Engineer: How does a binder match a surface where acids and bases sit side by side among greasy patches? The target is a RelE/ParE family toxin of a type II toxin-antitoxin system, from the Bacteroidota/Chlorobiota group, and the binder is a nanobody.

Target sequence: MEYYQEAWDFLMRVDEKTRAKIADNITKASCTLDPKLLKKLTGEVWEFRTLYNSKQYRMLAFWDKRDKEQTLVIATHGFVKKVGKVPQKEIDKTTNIMKEYFNNKK

Starting nanobody: QVQLVESGGGLVQAGGSLRLSCAASGSISSFLTVGWYRQAPGKQRELVAVIINRRFTGYADSVEGRSTISSDNAKNTVYLQLSSLKPEDTAVYYCNAVKSGGSGPDDLEDYWGQGTQVTVSS

Predicted structure:
């Protein structure tokens, strides 16, 4: 699991209990395929899902599976989701970060 | 019940270094997160650094590049190393830990230490 700076900035802005809940759910989602915790949005973009204190937190991510010994999950950024779909701008942001990531990583 | 005790604060000249310690009365392996916070007089408490699952670390912009958070499981202690200290780092530094309370998935317990004063003179 790796975090881009924007993902870290989001985690640093939430309170300590919310941060702990998000972190715990990401750990659980890495061990199980529970759609309440992790869901594919479109293409290569995934969302980690946390419901805490009546707010819906999202951390968008993609996977690096090129190393068979170590599948890597890359969190790009987080936000509090409003009613409705995840906005396309958030999906596009992760897609662009993913393209830069694979272009630069050997 | 867990108790957290901070130590290592004091008076230091600008450019100096300090290592703060947060000693836990129980195993730190049960903590989901441990964070170092600071509060200067008249200001809101702010997060300085956090370690998640004793592995993943993050830092506030104000200390990025000159601080390191780490843990020692054998001593049940979390450290914050601060270097290149500036007068604006003057604050009371608090350790916080969060763990599961055990009464359900959203039952979280947080613990705070008493704080340790860091004073950086120019």
């Amino acid at each position: 699991m790796e975090y881009y700076q924007e993902a870290w900035d989001f985690l640093m802005r939430v309170d300590e209990k919310t941060r702990a809940k998000i972190a715990d759910n990401i750990t659980k989602a890495s061990c199980t395929l529970d759609p309440k915790l992790l869901k594919k949005l479109t293409g290569e973009v995934w969302e980690f899902r946390t419901l805490y204190n009546s707010k819906q937190y999202r951390m968008l991510a993609f996977w690096d599976k090129r190393d068979k010994e170590q599948t890597l999950v890359i969190a790009t950024h987080g936000f509090v989701k409003k009613v409705g779909k995840v906005p396309q701008k958030e999906i596009d942001k992760t897609t662009n970060i993913m393209k830069e990531y694979f272009n630069n990583k050997k | 019940q867990v108790q957290l005790v901070e130590s290592g604060g004091g008076l230091v000249q600008a450019g100096g270094s300090l290592r703060l310690s947060c000693a836990a009365s129980g195993s730190i392996s049960s903590f989901l997160t441990v964070g170092w916070y600071r509060q200067a007089p008249g200001k809101q408490r702010e997060l300085v650094a956090v370690i998640i699952n004793r592995r993943f670390t993050g830092y506030a912009d104000s200390v990025e590049g000159r601080s390191t958070i780490s843990s020692d499981n054998a001593k049940n202690t979390v450290y914050l190393q601060l270097s290149s200290l500036k007068p604006e780092d003057t604050a009371v530094y608090y350790c916080n830990a969060v763990k599961s309370g055990g009464s359900g998935p959203d039952d979280l317990e947080d613990y705070w230490g008493q704080g340790t004063q860091v004073t950086v003179s120019s």

Analyst: The site is mostly helical, with the target's E16, K17, R19, K21 and D24 clustered around A20, and W8 and M12 forming a hydrophobic patch. Numbering runs sequentially along each chain, not by an antibody scheme. All structures and changes in binding here are predictions, not measurements.

Engineer: What does L to F at position 32, in CDR1, do?

Analyst: It scores below the starting design. Both side chains lie against the target's A20 and D24, so the ring finds no new partner and may suit the space less well than leucine.

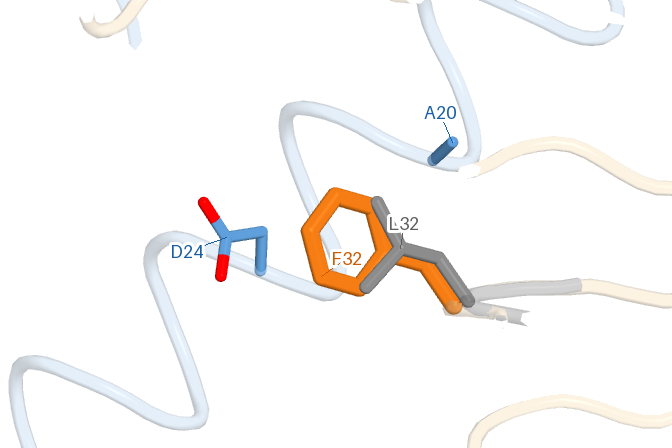
L to F at position 32 beside the target's A20 and D24, with the old side chain gray, the new one orange and target residues blue. Dashes in these pictures mark polar contacts in a single prediction; only those that persist from model to model count as bonds in the text.

Engineer: And V to P at position 50, in CDR2?

Analyst: That is predicted to be neutral. Valine touches the target's R19, whereas proline touches M12, and the binder's T33 picks up R19. One small nonpolar contact seems to substitute for another, and the starting design remains the current lead.

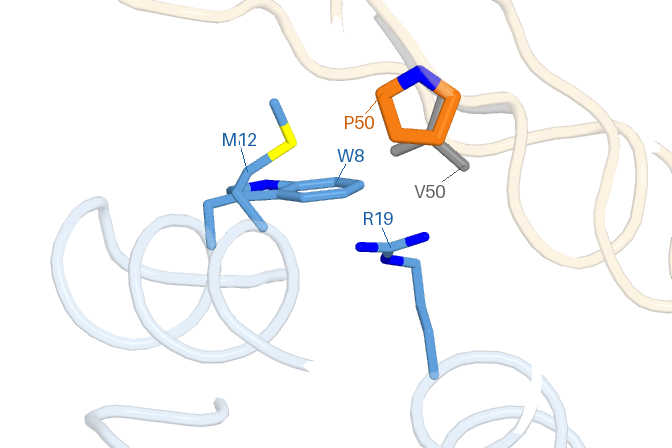
V to P at position 50, with the target's W8, M12 and R19.

Engineer: What about D to A at position 106, in CDR3?

Analyst: It scores level with the current lead and is not kept. Aspartate forms a salt bridge with the target's K21 and rests against Y52, while alanine hardly reaches either. The bridge may be worth little, or a new contact between the binder's W112 and the target's E16 may compensate.

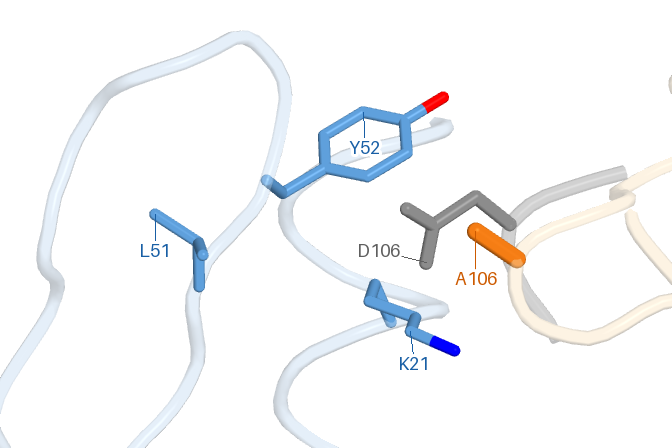
D to A at position 106, with the target's K21, L51 and Y52.

Engineer: How does G to N at position 58, in CDR2, fare?

Analyst: Predicted binding is essentially unchanged, so glycine stays. Asparagine settles against the target's W8 and M12, which glycine only grazes, but the binder's V50 loses R19. The added contact brings no apparent net benefit.

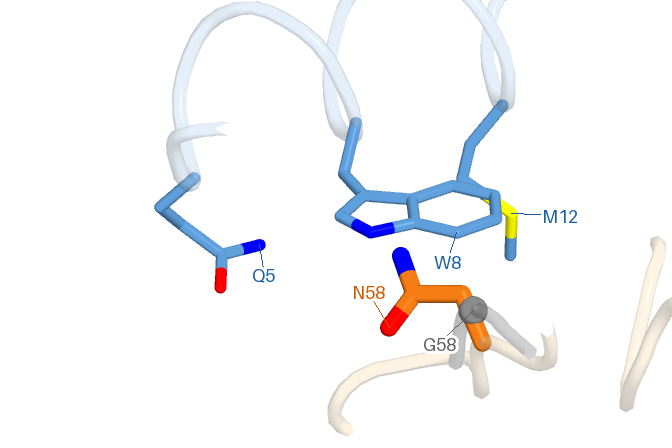
G to N at position 58, with the target's Q5, W8 and M12.

Engineer: What happens with S to R at position 100, in CDR3?

Analyst: This variant is a better predicted binder and becomes the current lead. Serine has no lasting contact, whereas arginine reaches the target's D24 and forms a salt bridge. That pairing presumably outweighs repulsion from the target's nearby K28.

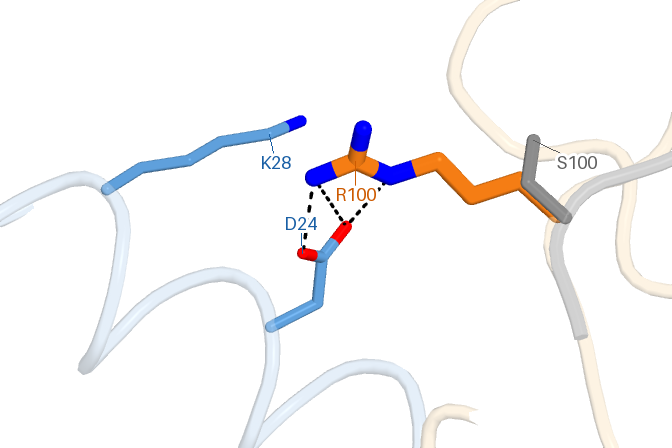
S to R at position 100, with the target's D24 and K28.

Engineer: With R100 in place, what about N to V at position 53, in CDR2?

Analyst: The replacement is computed to be unfavorable. Asparagine hydrogen-bonds to the target's T27, while valine has no polar side-chain group and holds no contact. The binder's R55 bonds to T27 instead, apparently without making up the loss.

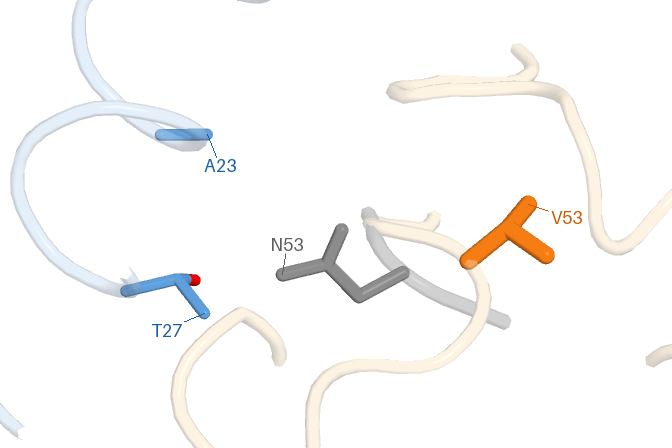
N to V at position 53, with the target's A23 and T27.

Engineer: And V to H at position 98, in CDR3?

Analyst: It scores below the current lead. Valine fits against the target's E16, K17 and A20, and histidine keeps E16 and A20 but not K17. Despite gains elsewhere, the binder's L32 loses A20 and its L108 loses a backbone hydrogen bond to K17, suggesting that the ring unsettles its neighbors.

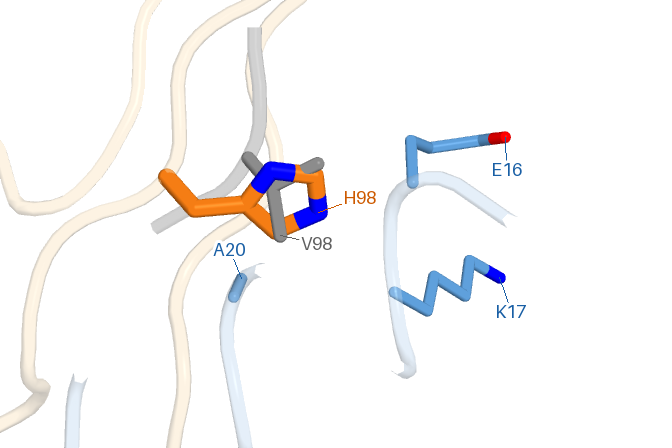
V to H at position 98, with the target's E16, K17 and A20.

Engineer: What does T to G at position 33, in CDR1, do?

Analyst: That is predicted to be deleterious. Threonine covers the target's A20, and glycine makes no stable contact. Removing the side chain probably leaves a gap and may loosen the loop.

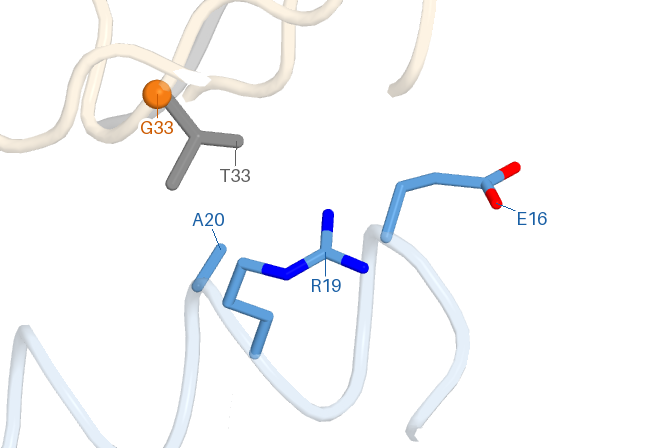
T to G at position 33, with the target's E16, R19 and A20.

Engineer: What about L to F at position 32 again, now alongside R100?

Analyst: It is a poorer predicted binder here too. The ring meets the same target residues as leucine, A20 and D24. The binder's Y37 gains a hydrogen bond to E16, but its L108 loses the backbone bond to K17. Extra bulk seems unwelcome in either background.

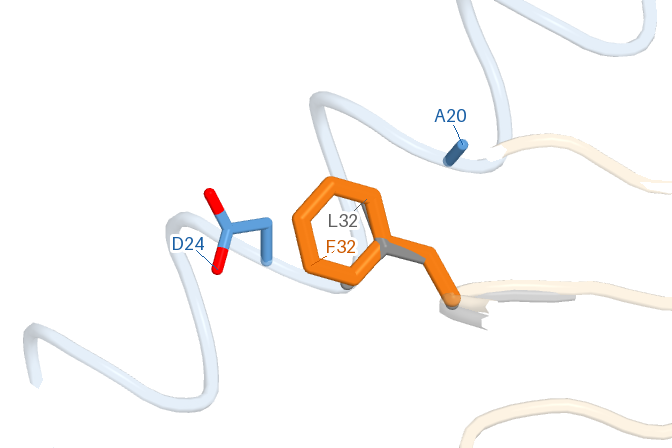
L to F at position 32, with the target's A20 and D24.

Engineer: How does D to S at position 110, in CDR3, come out?

Analyst: It is computed to be favorable and joins R100 in the current lead. Aspartate forms a salt bridge with the target's K17 but sits near the like-charged E16. Serine touches both and hydrogen-bonds to E16, so relieving repulsion plausibly matters more than keeping the bridge. Farther away, the binder's V50 shifts from R19 to W8.

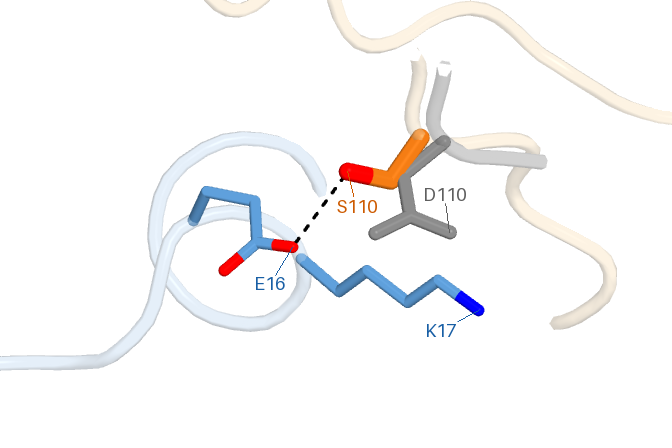
D to S at position 110, with the target's E16 and K17.

Engineer: And F to N at position 56, in CDR2?

Analyst: This variant scores above the current lead and takes its place. Phenylalanine leans on the target's M1, Y3 and W8. Asparagine keeps Y3 and W8 and hydrogen-bonds to the backbone of M1, while the binder's I52 gains Y3 and R19. The smaller amide may both anchor the loop and let it sit closer.

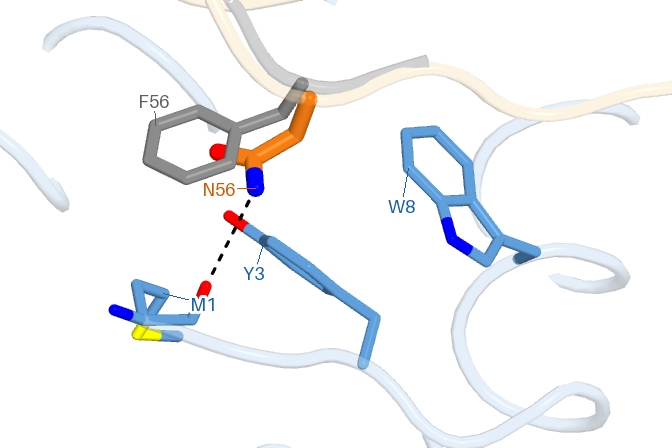
F to N at position 56, with the target's M1, Y3 and W8.

Engineer: What happens with S to K at position 110?

Analyst: Lysine is predicted to be deleterious. It still touches the target's E16 and K17, trading serine's hydrogen bond for a salt bridge with E16. With an acid and a base adjacent, either charge probably meets some repulsion, which would explain the preference for serine.

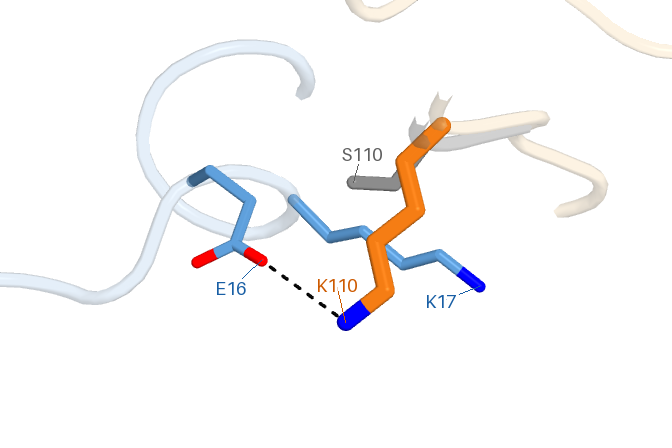
S to K at position 110, with the target's E16 and K17.

Engineer: And R to Y at position 100?

Analyst: The variant scores below the current lead. Tyrosine touches the target's D24 and hydrogen-bonds to it, but the salt bridge is gone. Since arginine also outscores serine, positive charge looks like the useful feature.

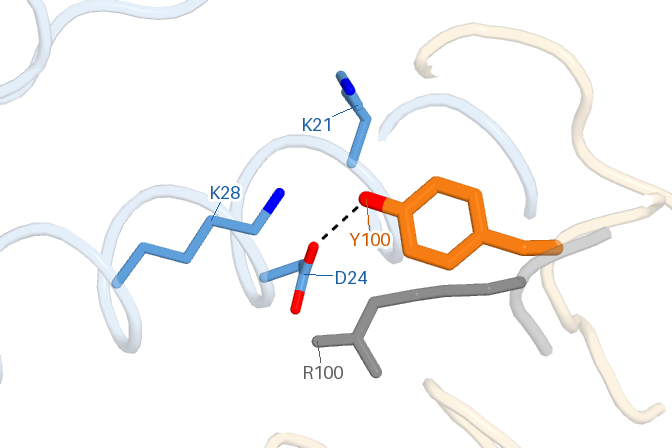
R to Y at position 100, with the target's K21, D24 and K28.

Engineer: What about D to V at position 106?

Analyst: It is a far poorer predicted binder. Valine gives up the salt bridge to the target's K21 and scarcely meets Y52, and the binder's N53 loses its hold on A23. Alanine loses the same bridge harmlessly in the starting design, so that loss alone does not explain the drop. Valine's branching might distort the loop, or the different background might matter.

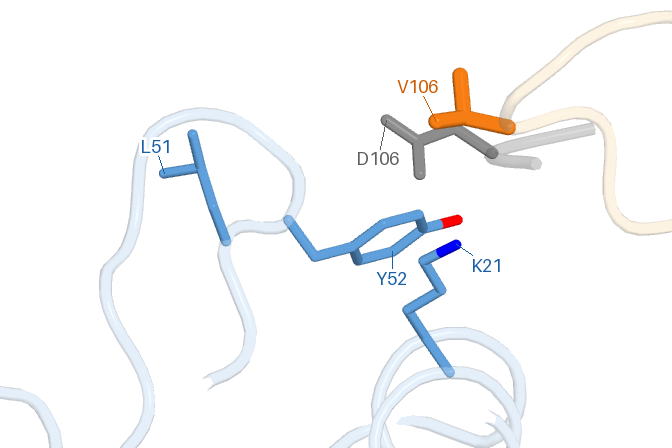
D to V at position 106, with the target's K21, L51 and Y52.

Engineer: How does G to A at position 58 fare?

Analyst: It is computed to be unfavorable. The methyl group reaches the target's W8, which glycine only brushes, but the binder's V50 loses W8 and its N56 loses the bond to M1. Asparagine is tolerated in the starting design, so size alone is a poor explanation; perhaps the loop carrying N56 is less accommodating.

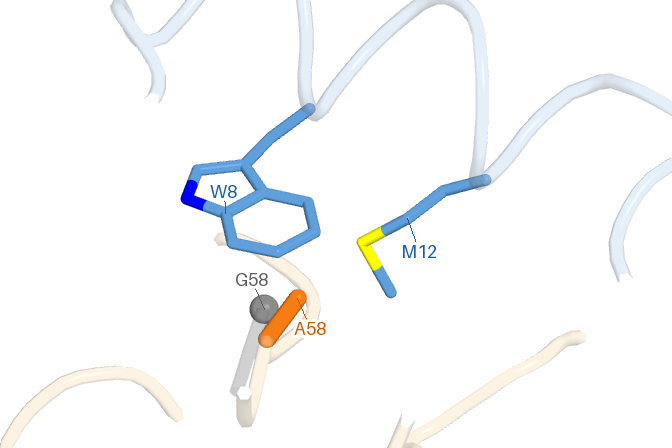
G to A at position 58, with the target's W8 and M12.

Engineer: And N to I at position 53?

Analyst: Isoleucine scores below the current lead. Here asparagine hydrogen-bonds to the target's T27 and the backbone of A23, whereas isoleucine keeps no contact, and the binder's I52 loses Y3 and R19. Together with valine, this suggests the position needs hydrogen bonding.

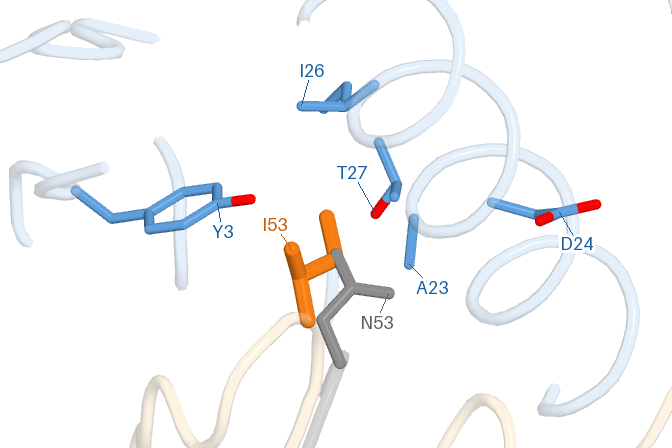
N to I at position 53, with the target's Y3, A23, D24, I26 and T27.

Engineer: What does V to N at position 50 do?

Analyst: It gives a poorer predicted binder. Valine rests against the target's W8, while asparagine only skims W8 and R19. Given that proline is tolerated earlier, a compact nonpolar group probably suits this spot better than an amide.

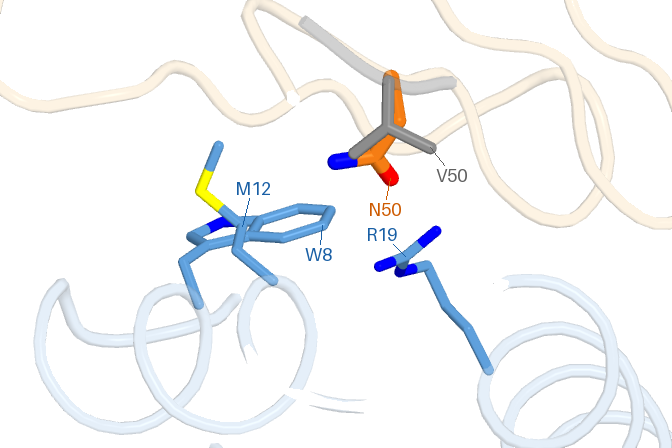
V to N at position 50, with the target's W8, M12 and R19.

Engineer: And N to M at position 56?

Analyst: That is predicted to be deleterious. Methionine keeps the target's Y3 and W8 but loses the hydrogen bond to the backbone of M1. Phenylalanine also lacks that bond and also trails asparagine, which points to the bond as the likely advantage.

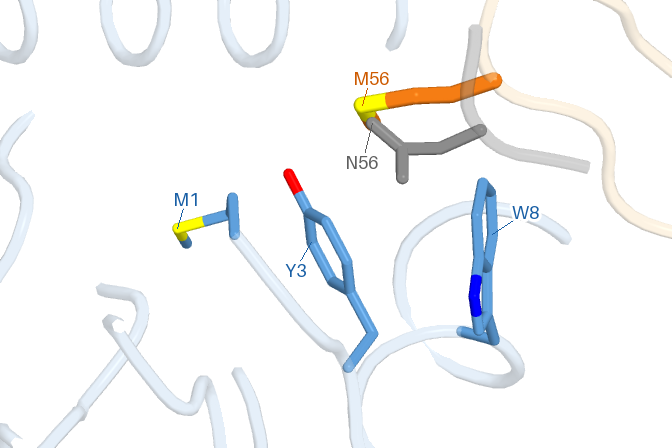
N to M at position 56, with the target's M1, Y3 and W8.

Engineer: Which design is best overall?

Analyst: The one carrying S to R at position 100, D to S at position 110 and F to N at position 56. It scores far above the start, and its interface is predicted with confidence.

Final nanobody: QVQLVESGGGLVQAGGSLRLSCAASGSISSFLTVGWYRQAPGKQRELVAVIINRRNTGYADSVEGRSTISSDNAKNTVYLQLSSLKPEDTAVYYCNAVKRGGSGPDDLESYWGQGTQVTVSS

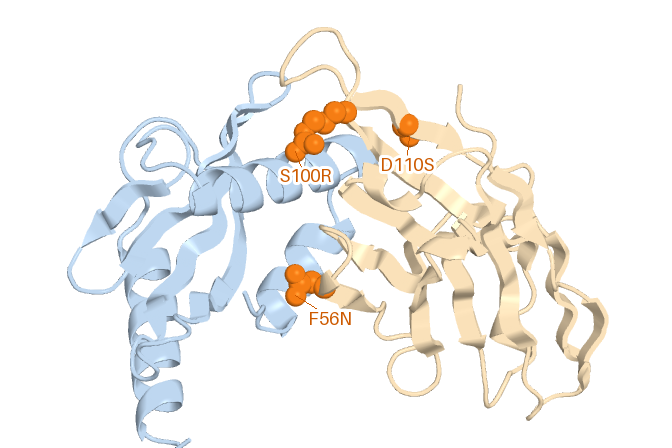
The whole final complex, with the target pale blue, the binder pale orange and side chains that differ from the start as orange spheres.

Engineer: So what does this target want from a binder?

Analyst: The predictions favor polar groups matched to their whole neighborhood. That means a positive charge at binder position 100 for the target's D24, and a small neutral hydrogen-bonding residue at 110, beside E16 and K17. Amides suit 53, for T27 and the A23 backbone, and 56, for the M1 backbone.

They also favor modest side chains for close packing: the binder's L32, T33 and V98 around the target's A20, and V50 against W8. Glycine at 58 and aspartate at 106 are the safest choices. The things to avoid are rings at 32 and 98, glycine at 33, an amide at 50, hydrophobic replacements at 53 and 56, valine at 106, and either charge at 110.